Side-chain chemistry at a nanobody interface with a CBS domain protein

The target, a CBS domain-containing protein from Planctomycetota: MLEAKDIMTKQVVCIKKDTPIFEAIRLMADNNITGIPVVKDDRTLVGMLSEQDVLRLFHTYDDEKDRTVNDFMTQPAIHFEEHELLLDVCYCLRDNSIRRVPVTSNGKVTGVISRSDILKCIIKQAEKNNLQKAGKSK

The starting binder, a nanobody: EVQLVESGGGLVQAGESLRLSCAASGSTFDRFSAGWYRQPPGKQREGVAAIHDEELGDYAESVKGRFAISKANAKNTVYLQMNSLRPEDTAVYYCKVRFGIRPYWGQGTQVTVSS

The predicted pose of the binder on its target:
Amino acid sequence: MLEAKDIMTKQVVCIKKDTPIFEAIRLMADNNITGIPVVKDDRTLVGMLSEQDVLRLFHTYDDEKDRTVNDFMTQPAIHFEEHELLLDVCYCLRDNSIRRVPVTSNGKVTGVISRSDILKCIIKQAEKNNLQKAGKSK
Amino acid sequence: EVQLVESGGGLVQAGESLRLSCAASGSTFDRFSAGWYRQPPGKQREGVAAIHDEELGDYAESVKGRFAISKANAKNTVYLQMNSLRPEDTAVYYCKVRFGIRPYWGQGTQVTVSS
């Protein structure tokens, strides 16, 4: 059975809860990312900041310019441990209508899984099955 | 707060069967994923079987055809029927339940299969 760590993206951009919110928005825009894990200095997961969390700032800009990620992030973050089954991640993404989840080891962020990662895995599994079927020809 | 209690482990001979149970308390859940994981001696924890509300069970290749996962939602209980047990099935077996944010784990039950 495939595990979360088998398909996760390992180069993860993270932020801290005391990061000024507009620095976090710049980071999301510059890296084209829709959600960033919020971590402590030791990468312990504490929350998740999404595009949806920050879009309300567009009409409240002057009132909230001194706020931090801590004021906007989702807590607790939906997350998976590295050894959890990929099937569980797939159902979580589908059932909760979320685009990505952090993956952790001992509570520390080691990767993320997106719907794109799942789609790539589905294609790879289909290609493997076709090769096995051809190898088992009568 | 969700609490999981596993039962049904023990010492058996190769070829015998065991049925593990995992009872969830503290809340009633209509929609949750559940699974069984195991940690063989000196190895990392690995997935054995998983089940979702509307899906058939999925299994590790090494147990496929021998193990069967099922749920009794009215009892908040997950089962693992283990048939044709082999010495390599020896492990601590953990129940896992997830209904969103994080997994909840049982404390584990020892299964030992002697030759």

Residues are numbered sequentially along each chain, not by an antibody scheme. All structures and binding changes came from computational prediction, with nothing measured in the lab.

The site centred on a target loop, Pro76 to Leu85, and the helix after it, which carries Leu87, Asp88 and Tyr91. From the binder's CDR3, Lys96 formed salt bridges with target Glu84 and Asp88, Arg98 formed another with Glu84, and Ile101 paired its backbone with that of target His79. From CDR2, His52 rested on target Tyr91, and Asp58 on target Met1 and Leu87. Framework Tyr37 lay along the target loop. Every mutation below was made in the binder, on the current lead, which at first was the starting design.

1. With His52→Arg + Pro103→Asn, the predicted grip on the target loosened sharply. His52 had lain against target Tyr91, and Pro103, in CDR3, against target Glu84. The candidate could not be placed with confidence, so its contacts were unknown. Losing either ring might have cost packing, but the two effects could not be separated.

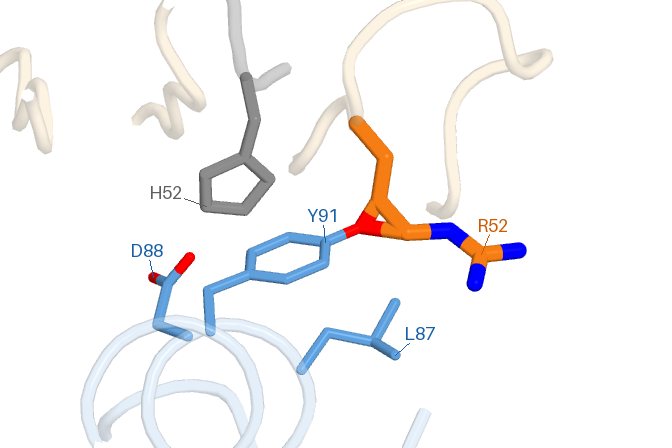
His52→Arg near target Leu87, Asp88 and Tyr91, with the old side chain in gray, the new one in orange and target residues in blue. These views use one predicted model apiece and draw its polar contacts as dashes; the text counts only contacts that most of the models share.

2. For predicted binding, His52→Gln + Glu55→Ser was detrimental. Glu55, also in CDR2, had only grazed target Tyr91, and no reliable binding geometry emerged for the candidate. Both replacements of His52 so far had been flexible and polar, suggesting that this part of the helix might prefer a ring.

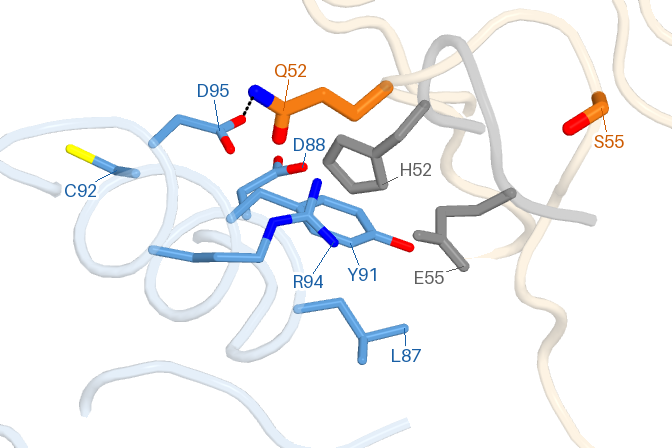
His52→Gln + Glu55→Ser near target Leu87, Asp88, Tyr91 and Asp95.

3. Introducing Asp58→Glu + Lys96→Tyr left predicted binding intact. Glu58 kept target Leu87 but let go of Met1. Tyr96 gave up both salt bridges, instead packing against target Asp88 and hydrogen-bonding to it. Binder Gln44 and Ile101 lost hydrogen bonds, while Tyr37 gained one. A positive charge at 96 thus appeared dispensable in this pairing, but the lead stayed as it was.

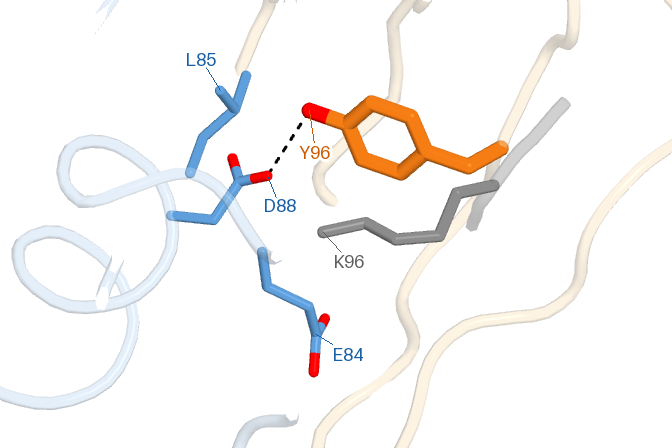
Lys96→Tyr beside target Glu84, Leu85 and Asp88.

4. Arg98→Gly + Gly100→Thr made the binder bind far worse in the prediction. Besides its salt bridge, Arg98 had packed against target Phe80 and hydrogen-bonded to the backbone of target His79, whereas Gly100 had merely brushed target Ile78. The candidate's placement was uncertain. Glycine has no side chain to do any of arginine's three jobs, making it the likelier cause.

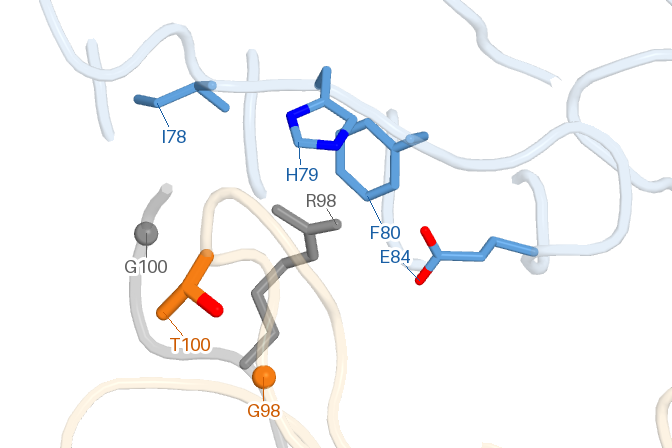
Arg98→Gly + Gly100→Thr near target Ile78, His79, Phe80 and Glu84.

5. Carrying Arg98→Leu + Pro103→Phe, the binder was severely impaired in predicted binding relative to the current lead. No trustworthy complex was obtained. Leucine could in principle cover target Phe80, but it offers neither a charge nor a side-chain hydrogen bond. Phenylalanine also added bulk where proline had met target Glu84.

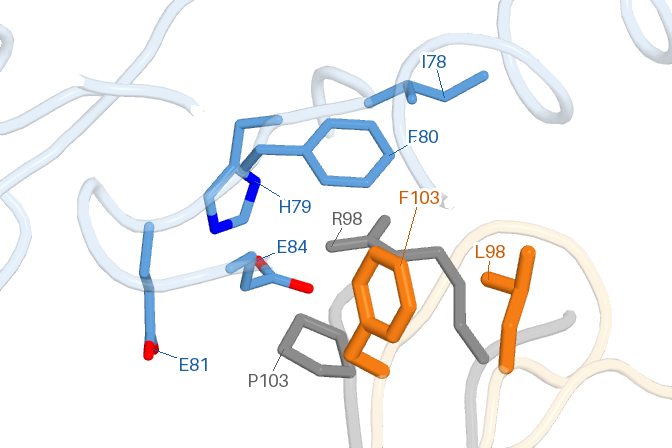
Arg98→Leu + Pro103→Phe, laid onto the earlier design's pose, near target His79, Phe80, Glu81 and Glu84.

6. With Ser33→Ala + Lys96→Arg, the modelled hold on the target became much weaker. Ser33, in CDR1, had been in marginal contact with target Asp88, and the candidate found no dependable position. Arginine preserved the charge at 96, so charge alone did not secure binding. Its broad tip may have fitted poorly between the target's acids, or the serine hydroxyl may have mattered.

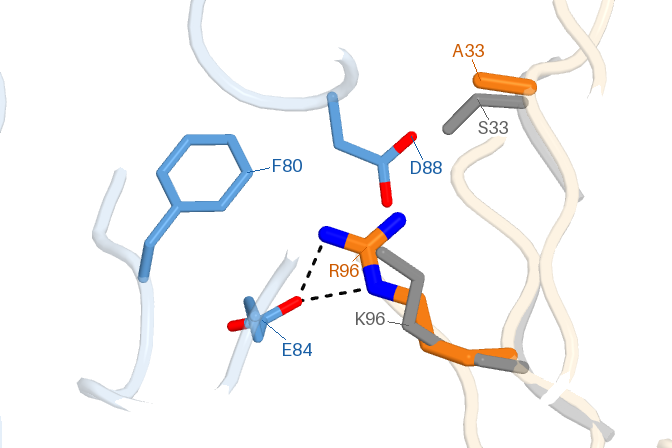
Ser33→Ala + Lys96→Arg near target Phe80, Glu84 and Asp88.

7. Arg98→Gly + Pro103→Lys was strongly detrimental to computed binding. Lysine supplied a positive charge at a position that had touched target Glu84, yet the binding mode was unresolved. A nearby charge apparently could not substitute for arginine's particular contacts with the target loop.

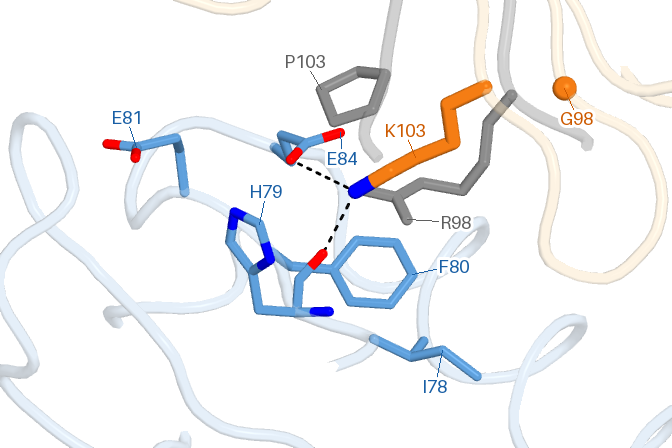
Arg98→Gly + Pro103→Lys near target His79, Phe80, Glu81 and Glu84.

8. Introducing Lys96→Asn + Arg98→Leu greatly lowered predicted binding. These mutations removed both residues that had formed salt bridges with target Glu84 and Asp88, and no convincing arrangement was found. The acidic patch was plausibly left without adequate partners.

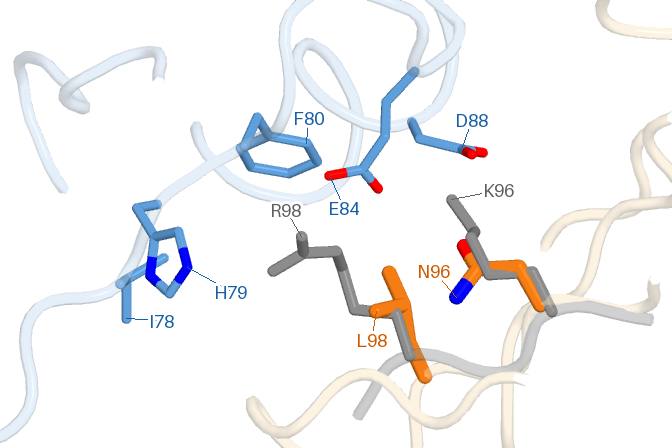
Lys96→Asn + Arg98→Leu, laid onto the earlier design's pose, near target His79, Phe80, Glu84 and Asp88.

9. With His52→Trp + Gly100→Met, the binder was expected to bind about as well as before. Trp52 extended the contact from target Tyr91 to Leu87 and Asp88, hydrogen-bonding to the latter, as binder Ser33 now did too. Met100 reached target Ile78 and Asn96. Both positions had room for larger side chains, but the contacts did not explain the lack of gain. The pair was not kept.

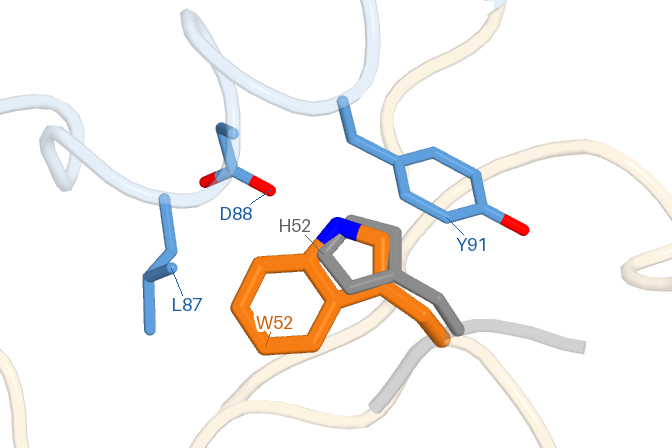
His52→Trp beside target Leu87, Asp88 and Tyr91.

10. Carrying Asp58→Ala + Ile101→Leu, the binder was impaired in modelled binding. Ala58 scarcely reached target Met1 and Leu87, and binder Ala60 and Gln44 lost their contacts with the target's N-terminal end. Leu101 left target Pro76 for Ile78 and Asn96, giving up the backbone pairing with His79. Even an isomer could therefore sit differently, though the shortened side chain at 58 might equally have caused the drop.

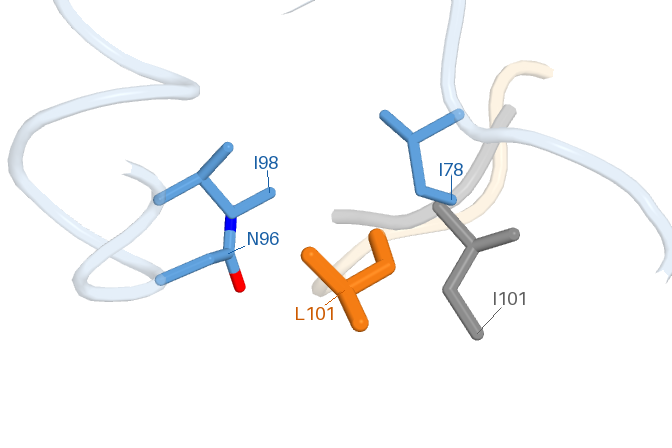
Ile101→Leu, with the old binder laid onto the new pose, near target Ile78, Asn96 and Ile98.

11. With Arg98→Asp + Pro103→Ser, the predicted grip slackened drastically. The complex could not be modelled reliably. Aspartate put a negative charge where arginine had paired with target Glu84, so repulsion was a reasonable explanation, with the contribution of Ser103 unknown.

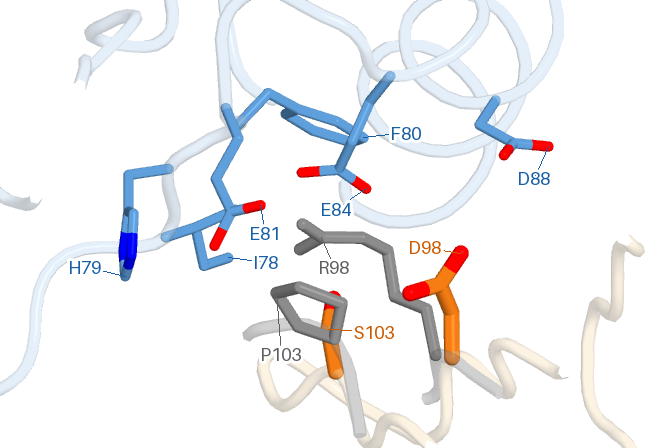
Arg98→Asp + Pro103→Ser, laid onto the earlier design's pose, near target Phe80, Glu81, Glu84 and Asp88.

12. For predicted binding, His52→Tyr + Asp58→Tyr was beneficial. Tyr52 packed against target Leu87, Asp88 and Tyr91 and made hydrogen bonds to Asp88, including its backbone. Tyr58 kept Leu87, released Met1 and hydrogen-bonded to Tyr91. Rings bearing hydroxyls seemed well suited to this partly greasy, partly polar helix face. The gain came even though binder Arg31 now lay near the like charge of target Arg94. This candidate became the current lead.

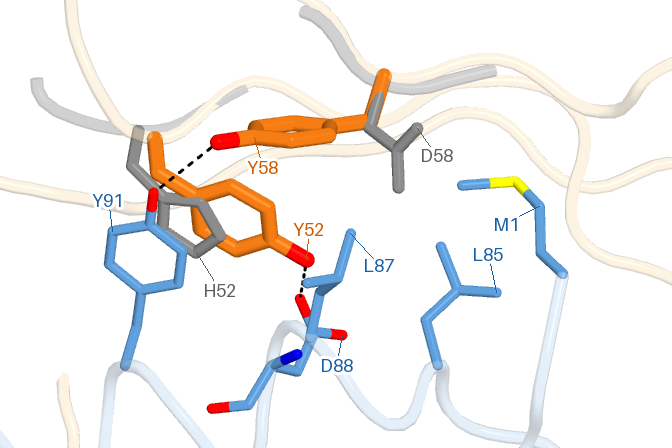
His52→Tyr + Asp58→Tyr beside target Met1, Leu87, Asp88 and Tyr91.

13. Introducing Tyr58→Ala + Ile101→Leu cut predicted binding steeply. Ala58 lost the hydrogen bond to target Tyr91 and most contact with Leu87. Leu101 again moved toward target Asn96, abandoning Pro76 and His79. Binder Arg98 and Tyr37 also lost hydrogen bonds, to target His79 and Asp88 respectively. The larger fall than in candidate 10 may have reflected how much more tyrosine had to lose than aspartate.

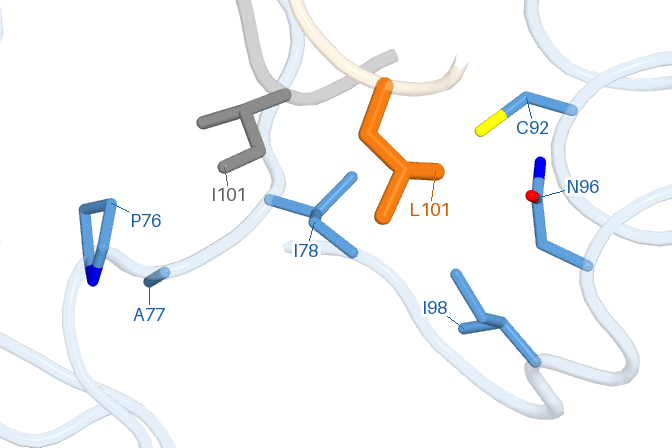
Ile101→Leu near target Pro76, Ile78 and Asn96.

14. Phe32→Gln + Pro103→Ala made the binder bind better in the prediction. Position 32, in CDR1, had no persistent target contact in either form, and Ala103 only skimmed target Glu81 and Glu84, where proline had packed. Direct contacts did not explain the gain, although binder Arg31 was no longer close to target Arg94, which may have eased repulsion. Proline was evidently not required at 103. Both mutations passed into the current lead.

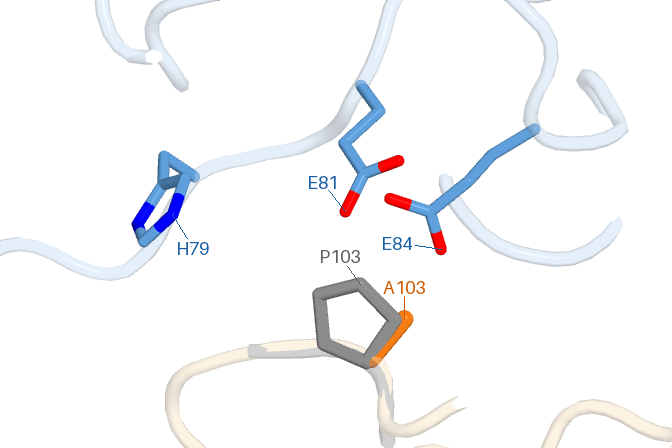
Pro103→Ala near target His79, Glu81 and Glu84.

15. Carrying Tyr58→Met + Ile101→Asp, the binder was essentially unchanged in computed binding. Met58 still covered target Leu87. Asp101 kept target Pro76, Ile78 and the backbone pairing with His79, and added another hydrogen bond to His79 from its own backbone. Binder Tyr37 and Tyr52 each lost a hydrogen bond to target Asp88. Backbone placement at 101 seemed to matter more than hydrophobicity. The current lead was retained.

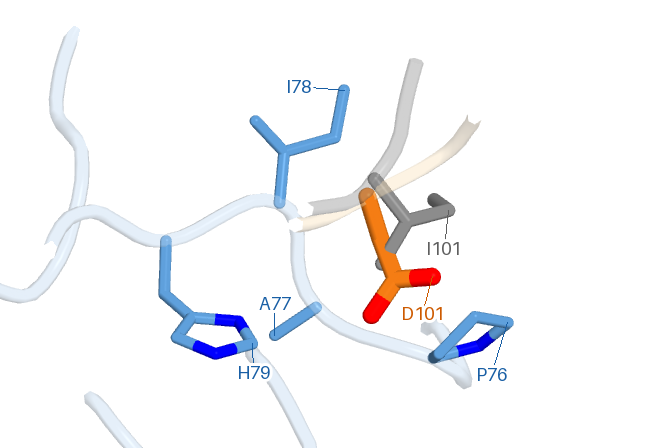
Ile101→Asp beside target Pro76, Ile78 and His79.

16. With Leu56→Phe + Gly100→Val, the predicted grip tightened. In CDR2, Leu56 had grazed target Tyr91, while Phe56 made no lasting contact. Val100 packed against target Ile78, which glycine had not consistently reached and binder Ile101 now released. Binder Ser33 replaced Tyr37 as a hydrogen-bond partner of target Asp88, Tyr58 reached target Met1, and Ile101 gained a bond to target His79. A compact hydrophobic group on Ile78 may have helped, though valine was never tested alone. Both mutations were kept.

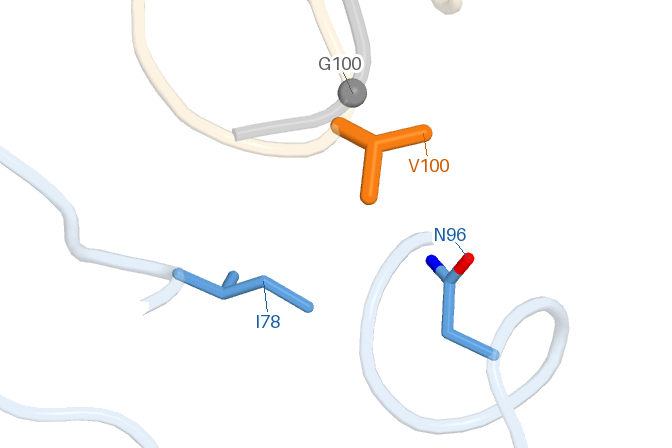
Gly100→Val beside target Ile78 and Asn96.

Candidate 16 was the best design overall, combining Phe32→Gln + His52→Tyr + Leu56→Phe + Asp58→Tyr + Gly100→Val + Pro103→Ala. Its predicted binding was far better than that of the starting design, and its modelled interface was of moderate confidence.

The final sequence: EVQLVESGGGLVQAGESLRLSCAASGSTFDRQSAGWYRQPPGKQREGVAAIYDEEFGYYAESVKGRFAISKANAKNTVYLQMNSLRPEDTAVYYCKVRFVIRAYWGQGTQVTVSS

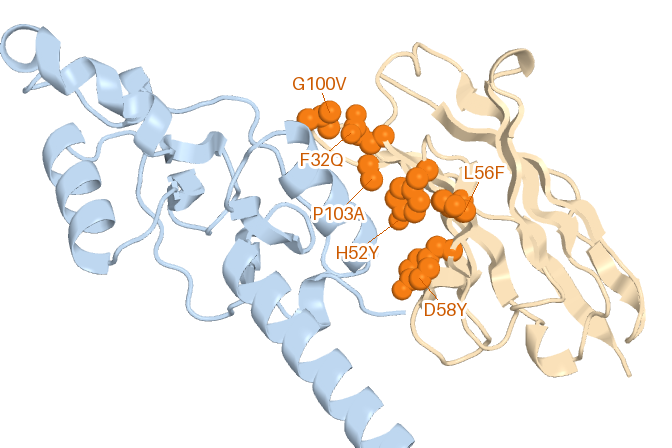
The whole final complex, with the target in pale blue, the binder in pale orange and side chains that differ from the start as orange spheres.

Because mutations came in pairs, preferences at single positions remained inferences. At the target's acidic patch, the predictions favored binder Arg98, which joined Glu84, Phe80 and the His79 backbone, together with Lys96 spanning Glu84 and Asp88. Tyrosine was tolerated at 96. On the target helix, they favored tyrosine at binder position 52 and a side chain at 58 large enough to cover Leu87, such as tyrosine or methionine. Along the target loop, they favored compact valine at binder position 100 against Ile78, a residue at 101 that preserved backbone pairing with His79, and alanine at 103. Binder Ser33 and framework Tyr37, Gln44, Ala60 and Trp105 completed the interface.

The predictions argued most consistently against replacing binder Arg98. They also disfavored the combinations containing arginine or glutamine at 52, arginine or asparagine at 96, and alanine at 58 with leucine at 101.